Mutants of a minibinder against a Nitrospirota BFN domain-containing protein

The target is a BFN domain-containing protein from Nitrospirota.

Target sequence: MITQMHVKGLMFDPYNNAYIVILRDEDQAEMLPIWVGKAEASSISLALENVAPPRPMTHDFMKSYLDAFNAKVISVVITDLNENTYFAKVHMTYEDSEYTVDSRPSDAIALALRSQAPIFASESVIRKQSSDELEQWLENLKPEDFGKLDS

Starting binder sequence: SNAMAKYVKFALTALISDDEKLRKEGLDILRDLRDSKDERDRQLYREAVRVAKKQFGFTDEDLKIQ

This is the structural model for those sequences.
Amino acid sequence: MITQMHVKGLMFDPYNNAYIVILRDEDQAEMLPIWVGKAEASSISLALENVAPPRPMTHDFMKSYLDAFNAKVISVVITDLNENTYFAKVHMTYEDSEYTVDSRPSDAIALALRSQAPIFASESVIRKQSSDELEQWLENLKPEDFGKLDS
Amino acid sequence: SNAMAKYVKFALTALISDDEKLRKEGLDILRDLRDSKDERDRQLYREAVRVAKKQFGFTDEDLKIQ
């Protein structure tokens, strides 16, 4: 089962020198935070604001390359193929055939926004957690752990 | 590691920041968890508040409860 998500916004995480992309579903019941690098966050932000840079950046070029071949991005899906690594798939059509490309979530989101394609997340990614594991993890945090987040 | 756990840790870390903007962002994250339609988020909020109070000495005023 997959759920359509929307980019709610980005925020800077200075402790990891990274940005957090916040995804939420239409009903705003589900939330998926994804840490991305500065370049990837900038690309997503430009697309959200519909800002065209003076020269095409990487994701602008990728979109133009697809357009030149009449390939169409149909959707992207954020998945979890192992414990703590999010993966994404870009679903495309070309000459009436369907293709799927493995991608980082950041690249898939950036391309989906430029293509006006829906972004989905699998249920396992959204709701992958054990209440006991989460509570135990929070209980084990120590003062020295603050200021150092996993990236 | 669970993405929501990392998000809560960021929120708690932001609350002890010298930067008022970061403290506000941390509080906003906690408020969003409190007000979520997902019971797991609300449970995470209650646990985060408990940890903040018990392990790090936050008061209700620090957490803007009520």
């Amino acid at each position: 089962m997959i759920t359509q998500m929307h980019v709610k916004g980005l925020m800077f995480d200075p402790y990891n020198n990274a940005y957090i992309v916040i995804l939420r579903d239409e009903d705003q019941a589900e939330m998926l935070p994804i840490w991305v690098g500065k370049a990837e966050a900038s690309s997503i932000s430009l697309a959200l604001e519909n800002v065209a840079p003076p020269r095409p950046m990487t994701h602008d070029f990728m979109k133009s390359y697809l357009d030149a071949f009449n390939a169409k991005v149909i959707s992207v899906v954020i998945t979890d193929l192992n414990e703590n690594t999010y993966f994404a798939k870009v679903h495309m059509t070309y000459e009436d055939s369907e293709y799927t490309v493995d991608s980082r979530p950041s690249d898939a989101i950036a391309l989906a926004l430029r293509s006006q394609a829906p972004i989905f997340a699998s249920e396992s990614v959204i709701r992958k957690q054990s209440s006991d594991e989460l509570e135990q993890w929070l209980e084990n945090l120590k003062p020295e752990d603050f200021g150092k987040l996993d990236s | 590691s669970n993405a929501m756990a990392k998000y809560v840790k960021f929120a708690l870390t932001a609350l002890i920041s010298d930067d008022e903007k970061l403290r506000k962002e941390g509080l906003d994250i906690l408020r969003d968890l409190r007000d979520s339609k997902d019971e797991r988020d609300r449970q995470l909020y209650r646990e985060a508040v408990r940890v903040a109070k018990k392990q790090f000495g936050f008061t209700d005023e620090d957490l803007k409860i009520q």

Every structure and outcome here is a prediction, with no measured affinity behind it.

The first mutant carries Glu25Val and ranks far lower than the starting design, which remains the incumbent. Glu25, in the binder's second helix, only grazes target Phe12, yet with valine there the model cannot place the binder reliably. So light a contact does not explain the drop, though valine's poor fit to helices or the lost charge may contribute.

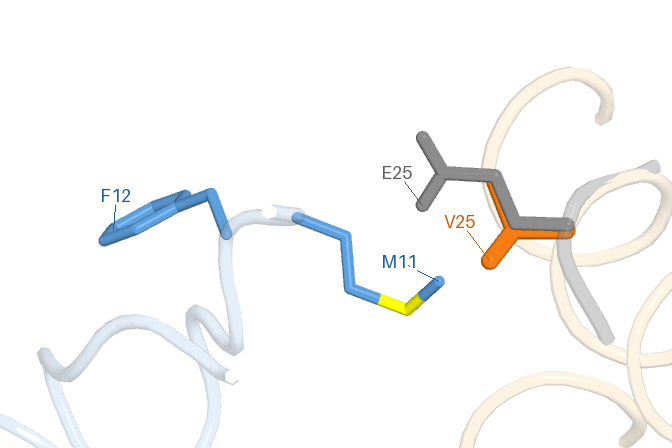
Glu25Val overlaid on the earlier design's pose near target Met11 and Phe12, with the old side chain gray, the new one orange and target residues blue. Here and below, any dashes link polar atoms that lie close in one sampled model; only those that persist from model to model count as bonds in the text.

Phe10Ser with Phe56Tyr underperforms the incumbent in silico. In the binder's first helix, Phe10 lies against target Asp13, Tyr15 and Ile20, while Phe56 in the third meets target Lys142, Pro143 and Phe146. The mutant has no dependable docking arrangement. Serine removes a broad nonpolar surface and tyrosine adds a hydroxyl to a largely nonpolar contact, so either could be responsible.

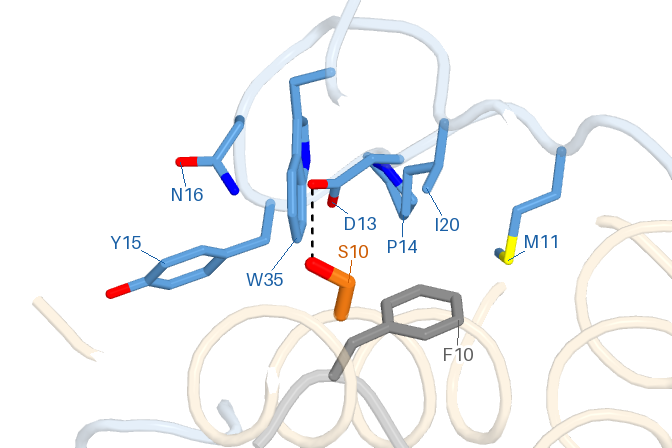
Phe10Ser among target Asp13, Tyr15, Ile20 and their neighbors.

Gln43Arg makes the design more likely to bind, by the model. Glutamine at this third-helix position just brushes target Ser131. Arginine rests against target Ser131 and Glu135 and forms salt bridges with Asp132 and Glu135. A long, positive side chain plausibly suits this acidic stretch, and the mutant becomes the incumbent.

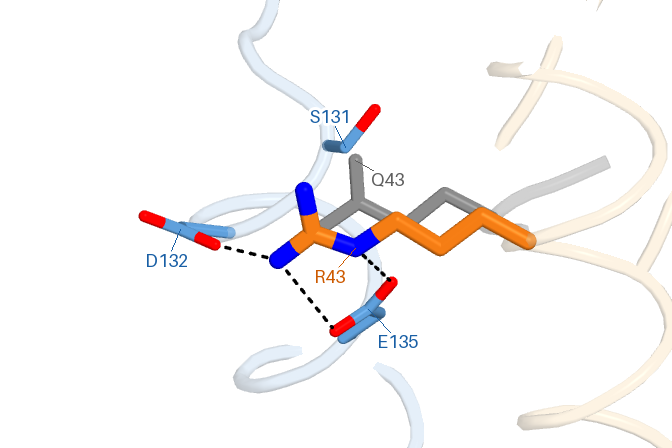
Gln43Arg beside target Ser131, Asp132 and Glu135.

Adding Tyr7Leu and Leu44Phe gives a mutant that ranks lower. The binder's Tyr7, in the first helix, covers target Ile22, Met31 and Pro33, and the smaller leucine no longer reaches Met31. In the third helix, Phe44 keeps the contact with target Leu134 and adds Gln129, but binder Arg43 loses its bridge to target Asp132. The added bulk may disturb nearby pairings, although the two effects cannot be separated.

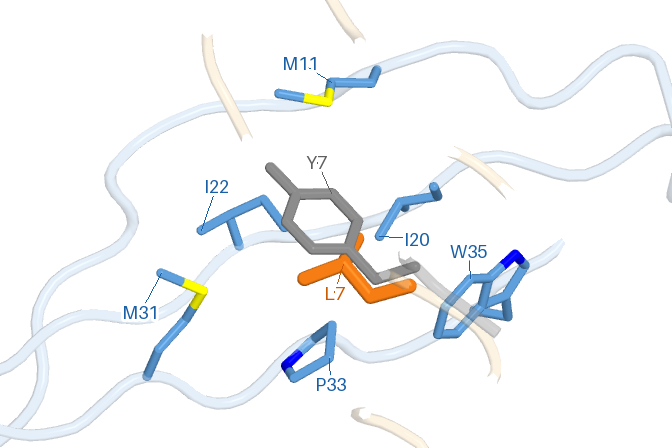
Tyr7Leu with target Ile20, Ile22, Met31, Pro33 and Trp35.

With Asn2Leu and Val8Leu, both in the first helix, the design is expected to be a weaker binder than the incumbent. Binder Asn2 touches target Gln129 and Leu134, whereas leucine leaves both and only skims target Asn84. Binder Leu8 meets target Leu138 just as valine does. The extra hydrophobic surface seems to find little new to cover.

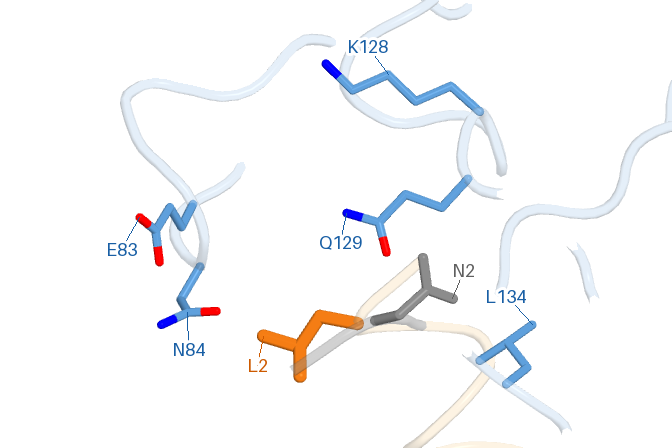
Asn2Leu near target Asn84, Gln129 and Leu134.

The mutant combining Lys9Thr and Arg50Ala is far less likely to bind, by the model. The binder's first-helix Lys9 lies along target Trp137 and hydrogen bonds to the backbone of target Asp145, and its third-helix Arg50 forms a salt bridge with target Glu139. No convincing complex emerges for the mutant. Both replacements probably lack the reach and charge these interactions need.

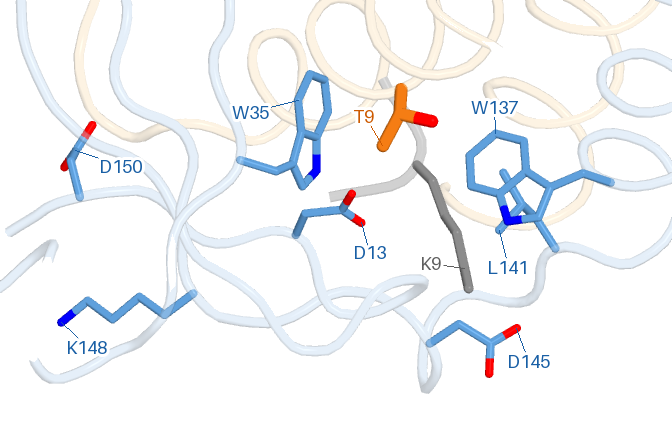
Lys9Thr with target Trp137, Leu141, Asp145 and nearby residues.

Leu22Glu paired with Arg50Gln underperforms in silico by a wide margin. Binder Leu22, in the second helix, sits against target Pro14 and Tyr15, and binder Arg50 pairs with target Glu139. Neither replacement holds a consistent contact, and the backbone hydrogen bond from binder Thr13 to target Tyr15 disappears. Glutamate seems a poor partner for two rings. Removing Arg50 again accompanies a large drop, though never as the only mutation.

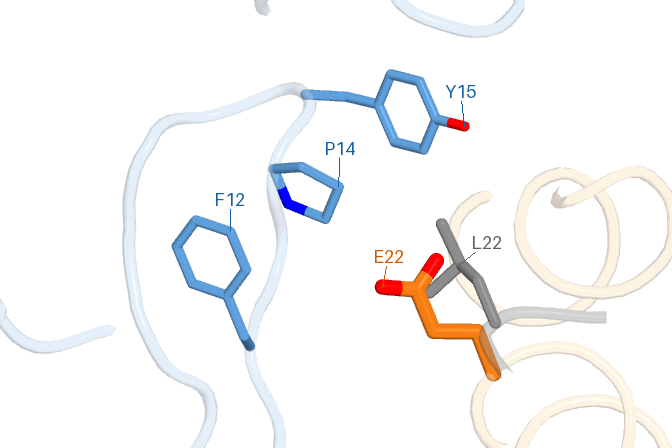
Leu22Glu beside target Phe12, Pro14 and Tyr15.

Met4Ala and Ser17Asn together rank far lower than the incumbent. Met4, early in the binder's first helix, leans on target Pro33, while Ser17 in the following loop makes only glancing contact with target Tyr15. The model finds no reliable placement for the mutant. Alanine likely gives up useful nonpolar packing, but the loop change could matter as much.

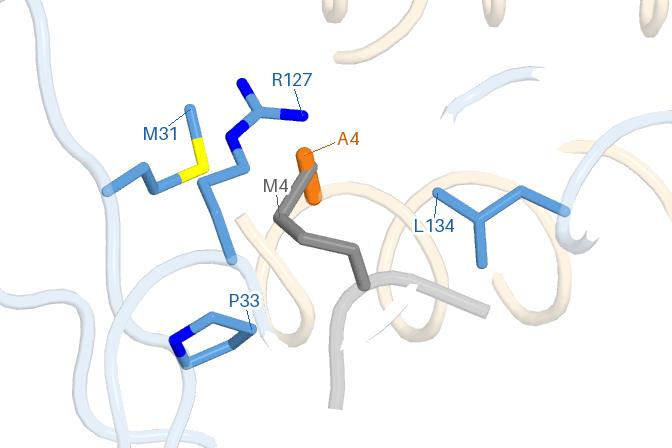
Met4Ala overlaid on the earlier design's pose, with target Met31, Pro33, Arg127 and Leu134.

A mutant carrying Ala3Lys and Phe56Leu falls far behind the incumbent in silico. Ala3, in the binder's first helix, tucks against target Pro33, and Phe56 in the third rests on target Phe146. With both replaced, the model settles on no clear binding mode. A long, charged lysine may not fit where alanine sits, and leucine gives up a contact between aromatic rings, so either mutation could explain the drop.

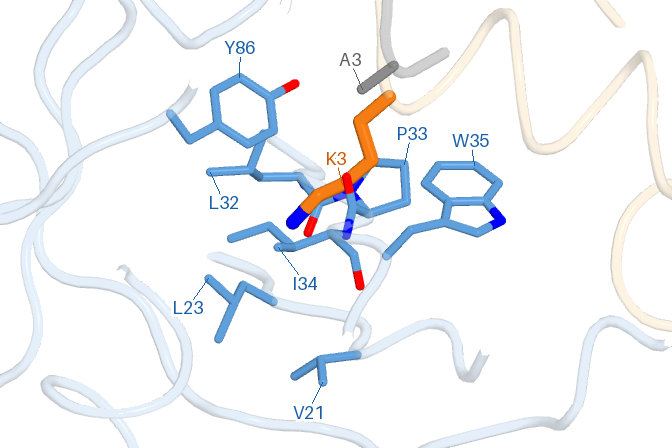
Ala3Lys overlaid on the earlier design's pose, with target Pro33, Trp35, Tyr86 and their neighbors.

Ser17Trp alone is expected to make a much weaker binder. The serine hardly engages target Tyr15, yet replacing it leaves the binder without a well-defined position on the target. Lost contact cannot account for that. The loop may need a small residue for its shape or for clearance, which would also fit the result with asparagine.

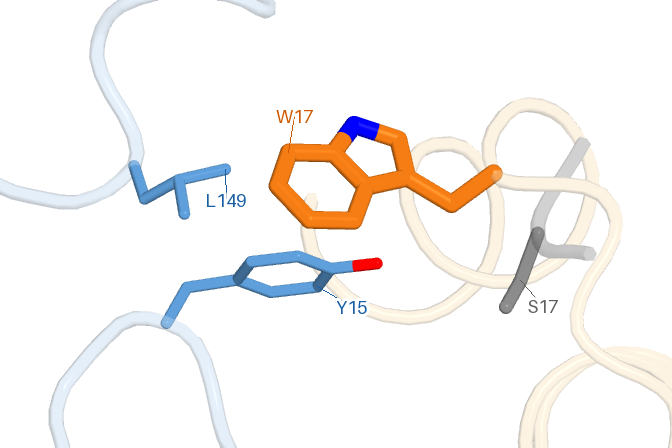
Ser17Trp near target Tyr15 and Leu149.

Thr13Leu with Val51Asp leaves the design much less likely to bind, by the model. Thr13, in the binder's first helix, contacts target Tyr15 and Phe146, and Val51 in the third touches target Leu138. The mutant's placement is too uncertain to assign contacts. Putting a carboxylate against a leucine is a likely cost, though a contribution from Leu13 cannot be excluded.

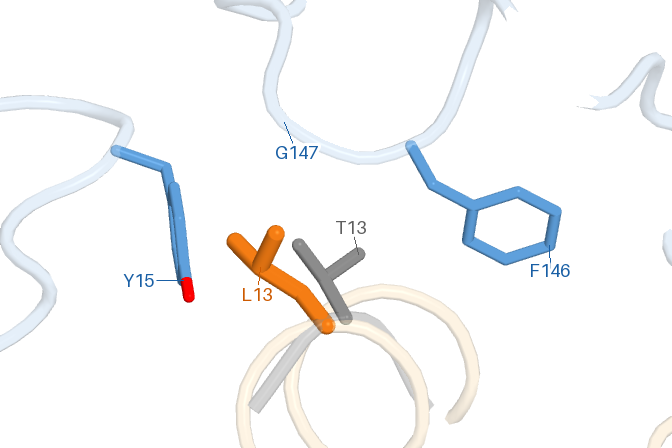
Thr13Leu overlaid on the earlier design's pose, with target Tyr15, Phe146 and Gly147.

The mutant bearing Thr13Arg and Asp41Tyr outperforms the incumbent in silico. Binder Arg13 retains threonine's contacts, including the backbone hydrogen bond to target Tyr15, and adds a hydrogen bond to the backbone of target Asp145. In the third helix, Asp41 scarcely reaches target Ala29, whereas tyrosine settles against target Glu30 and Met31. Both larger side chains appear to fill unused space, and tyrosine also removes a negative charge near target Glu30. Neither earns sole credit, and both join Arg43 in the new incumbent.

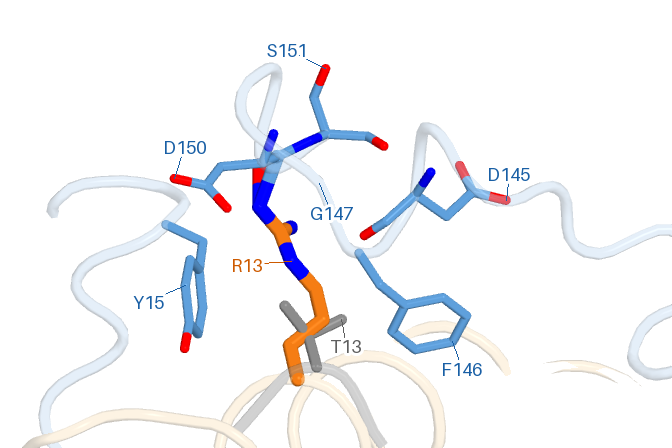
Thr13Arg with target Tyr15, Asp145, Phe146 and their neighbors.

Leu22Trp plus Tyr41Leu ranks far lower than this incumbent. Binder Trp22 keeps target Pro14 but trades Tyr15 for Phe12. Binder Leu41 only skirts the target's Glu30 and Met31, which tyrosine covers, and binder Arg13 loses its hydrogen bonds to target Tyr15 and Asp145. Too much bulk at one site and too little at the other may shift the whole binder.

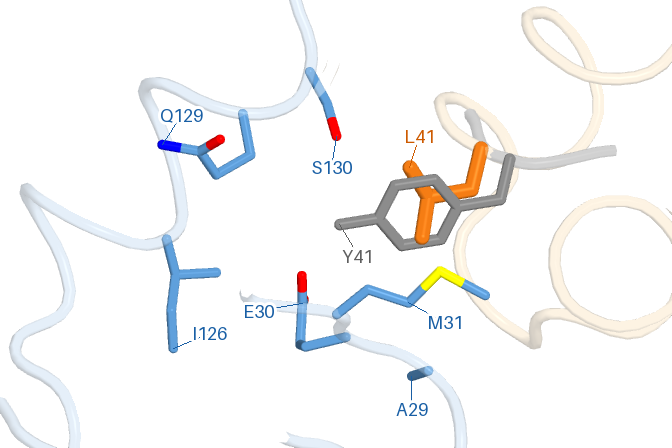
Tyr41Leu among target Ala29, Glu30, Met31, Gln129 and Ser130.

Glu25Asp and Glu47Leu yield what is expected to be a stronger binder. The binder's third-helix Glu47 lies against target Glu135 and Leu138, with its charge close to both Glu135 and Glu139. Leucine keeps that packing without the repulsion. At binder position 25, both glutamate and aspartate touch target Met11. Binder Lys9 and Arg13 lose their bonds to target Asp145, so those seem dispensable here. Charge relief is the more obvious explanation, but it is not tested alone, and both mutations are carried forward.

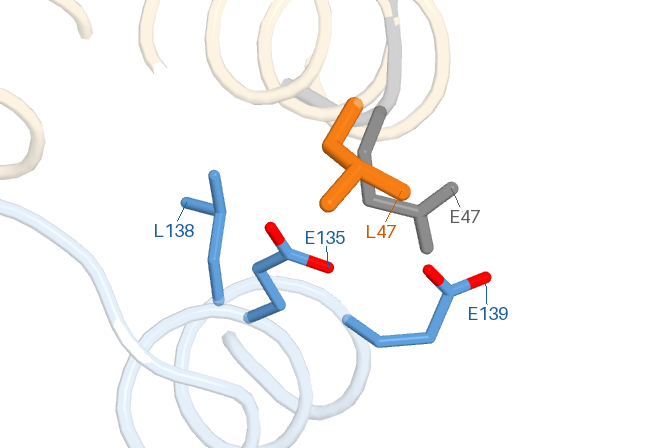
Glu47Leu beside target Glu135, Leu138 and Glu139.

Phe10Met combined with Asp38Pro is less likely to bind than the updated incumbent, by the model. Binder Met10 keeps target Asp13 and picks up Met11, but gives up the phenylalanine's contacts with Tyr15 and Ile20. In the binder's second loop, Pro38 still touches target Ala29 and removes a like charge near target Glu30, yet binder Ser36, Lys37 and Tyr41 all lose contacts with that alanine. The missing ring or a reshaped loop may outweigh the electrostatic benefit.

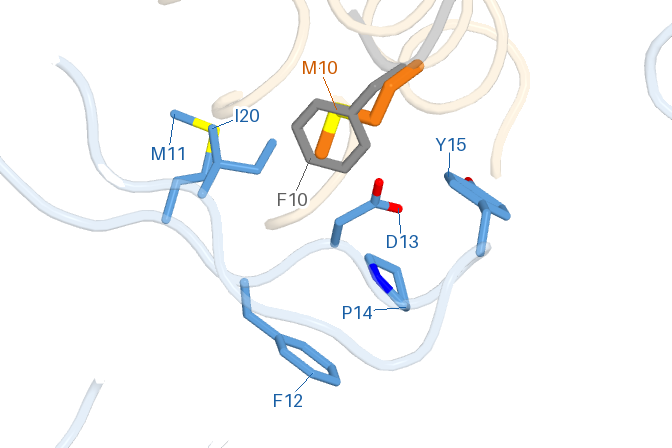
Phe10Met with target Met11, Asp13, Tyr15 and Ile20.

Ala14Tyr with Tyr41Met underperforms heavily in silico. In the binder's first helix, Ala14 is only just in contact with target Tyr15, while tyrosine reaches target Met11 and hydrogen bonds to the backbone of Phe12. Binder Tyr41, however, now spans target Ala29, Glu30, Met31 and Gln129 and hydrogen bonds to Glu30, and methionine preserves almost none of this. Binder Tyr7 also leaves target Ile20 and Trp35. The new ring may displace the first helix, and losing Tyr41 again coincides with a large drop.

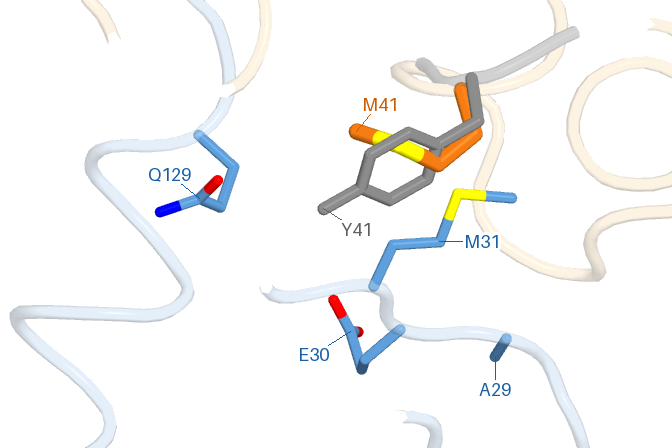
Tyr41Met among target Ala29, Glu30, Met31 and Gln129.

A mutant with Lys6Arg and Asp32Phe ranks far lower than the incumbent. Either basic residue at position 6 of the binder's first helix lies against target Trp35. In the second helix, Phe32 exchanges aspartate's salt bridge with target Arg24 for packing against Arg24 and Met31. Nearby, binder Leu33 loses target Met31, and binder Ser36 and Lys37 lose hydrogen bonds to the target backbone at Ala29 and Gln28. This points toward the phenylalanine without isolating it.

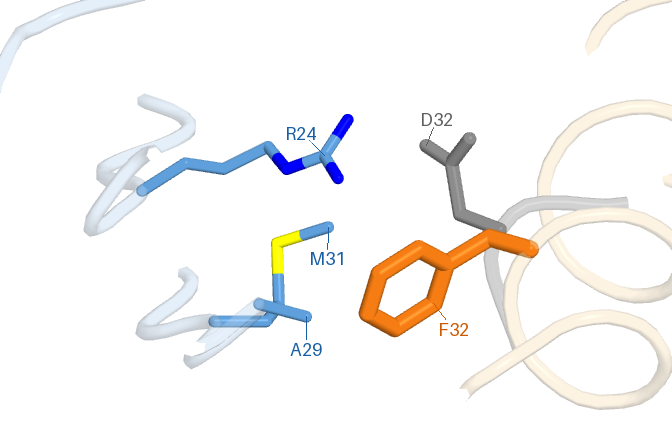
Asp32Phe beside target Arg24, Ala29 and Met31.

The best design overall carries Thr13Arg, Glu25Asp, Asp41Tyr, Gln43Arg and Glu47Leu. It ranks far higher than the starting design, and its interface is predicted with confidence.

Final binder sequence: SNAMAKYVKFALRALISDDEKLRKDGLDILRDLRDSKDERYRRLYRLAVRVAKKQFGFTDEDLKIQ

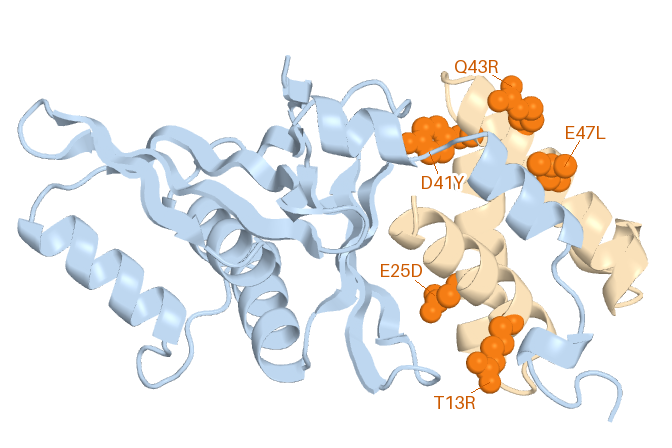
The whole final complex, with the target pale blue, the binder pale orange and side chains that differ from the start as orange spheres.

The predictions favor a binder whose first helix presents large nonpolar and aromatic side chains: Met4 against target Met31 and Pro33, Tyr7 against target Ile20, Ile22, Pro33 and Trp35, and Phe10 against target Asp13, Tyr15 and Ile20. Long basic residues at binder positions 9 and 13 lie along the target's Trp137, Phe146 and Tyr15 rings. In the second helix, the favored designs keep leucine at 22 for target Pro14, an acid at 25, and aspartate at 32 for target Arg24.

Along the binder's third helix, the predictions favor tyrosine at 41 for target Ala29 through Met31, arginines at 43 and 50 for target Glu135 and Glu139, aliphatic residues at 44, 47 and 51 for target Leu134 and Leu138, and phenylalanine at 56 for target Pro143 and Phe146. Most of these preferences rest on paired mutations, with Arg43 the only gain shown alone. The predictions argue against acids facing the target's Glu135 to Glu139 stretch, against trimming the binder's aromatic contacts, and against disturbing its loop at 36 to 38. They also disfavor bulk at binder position 17 and valine at 25, even though the original residues there make little contact with the target.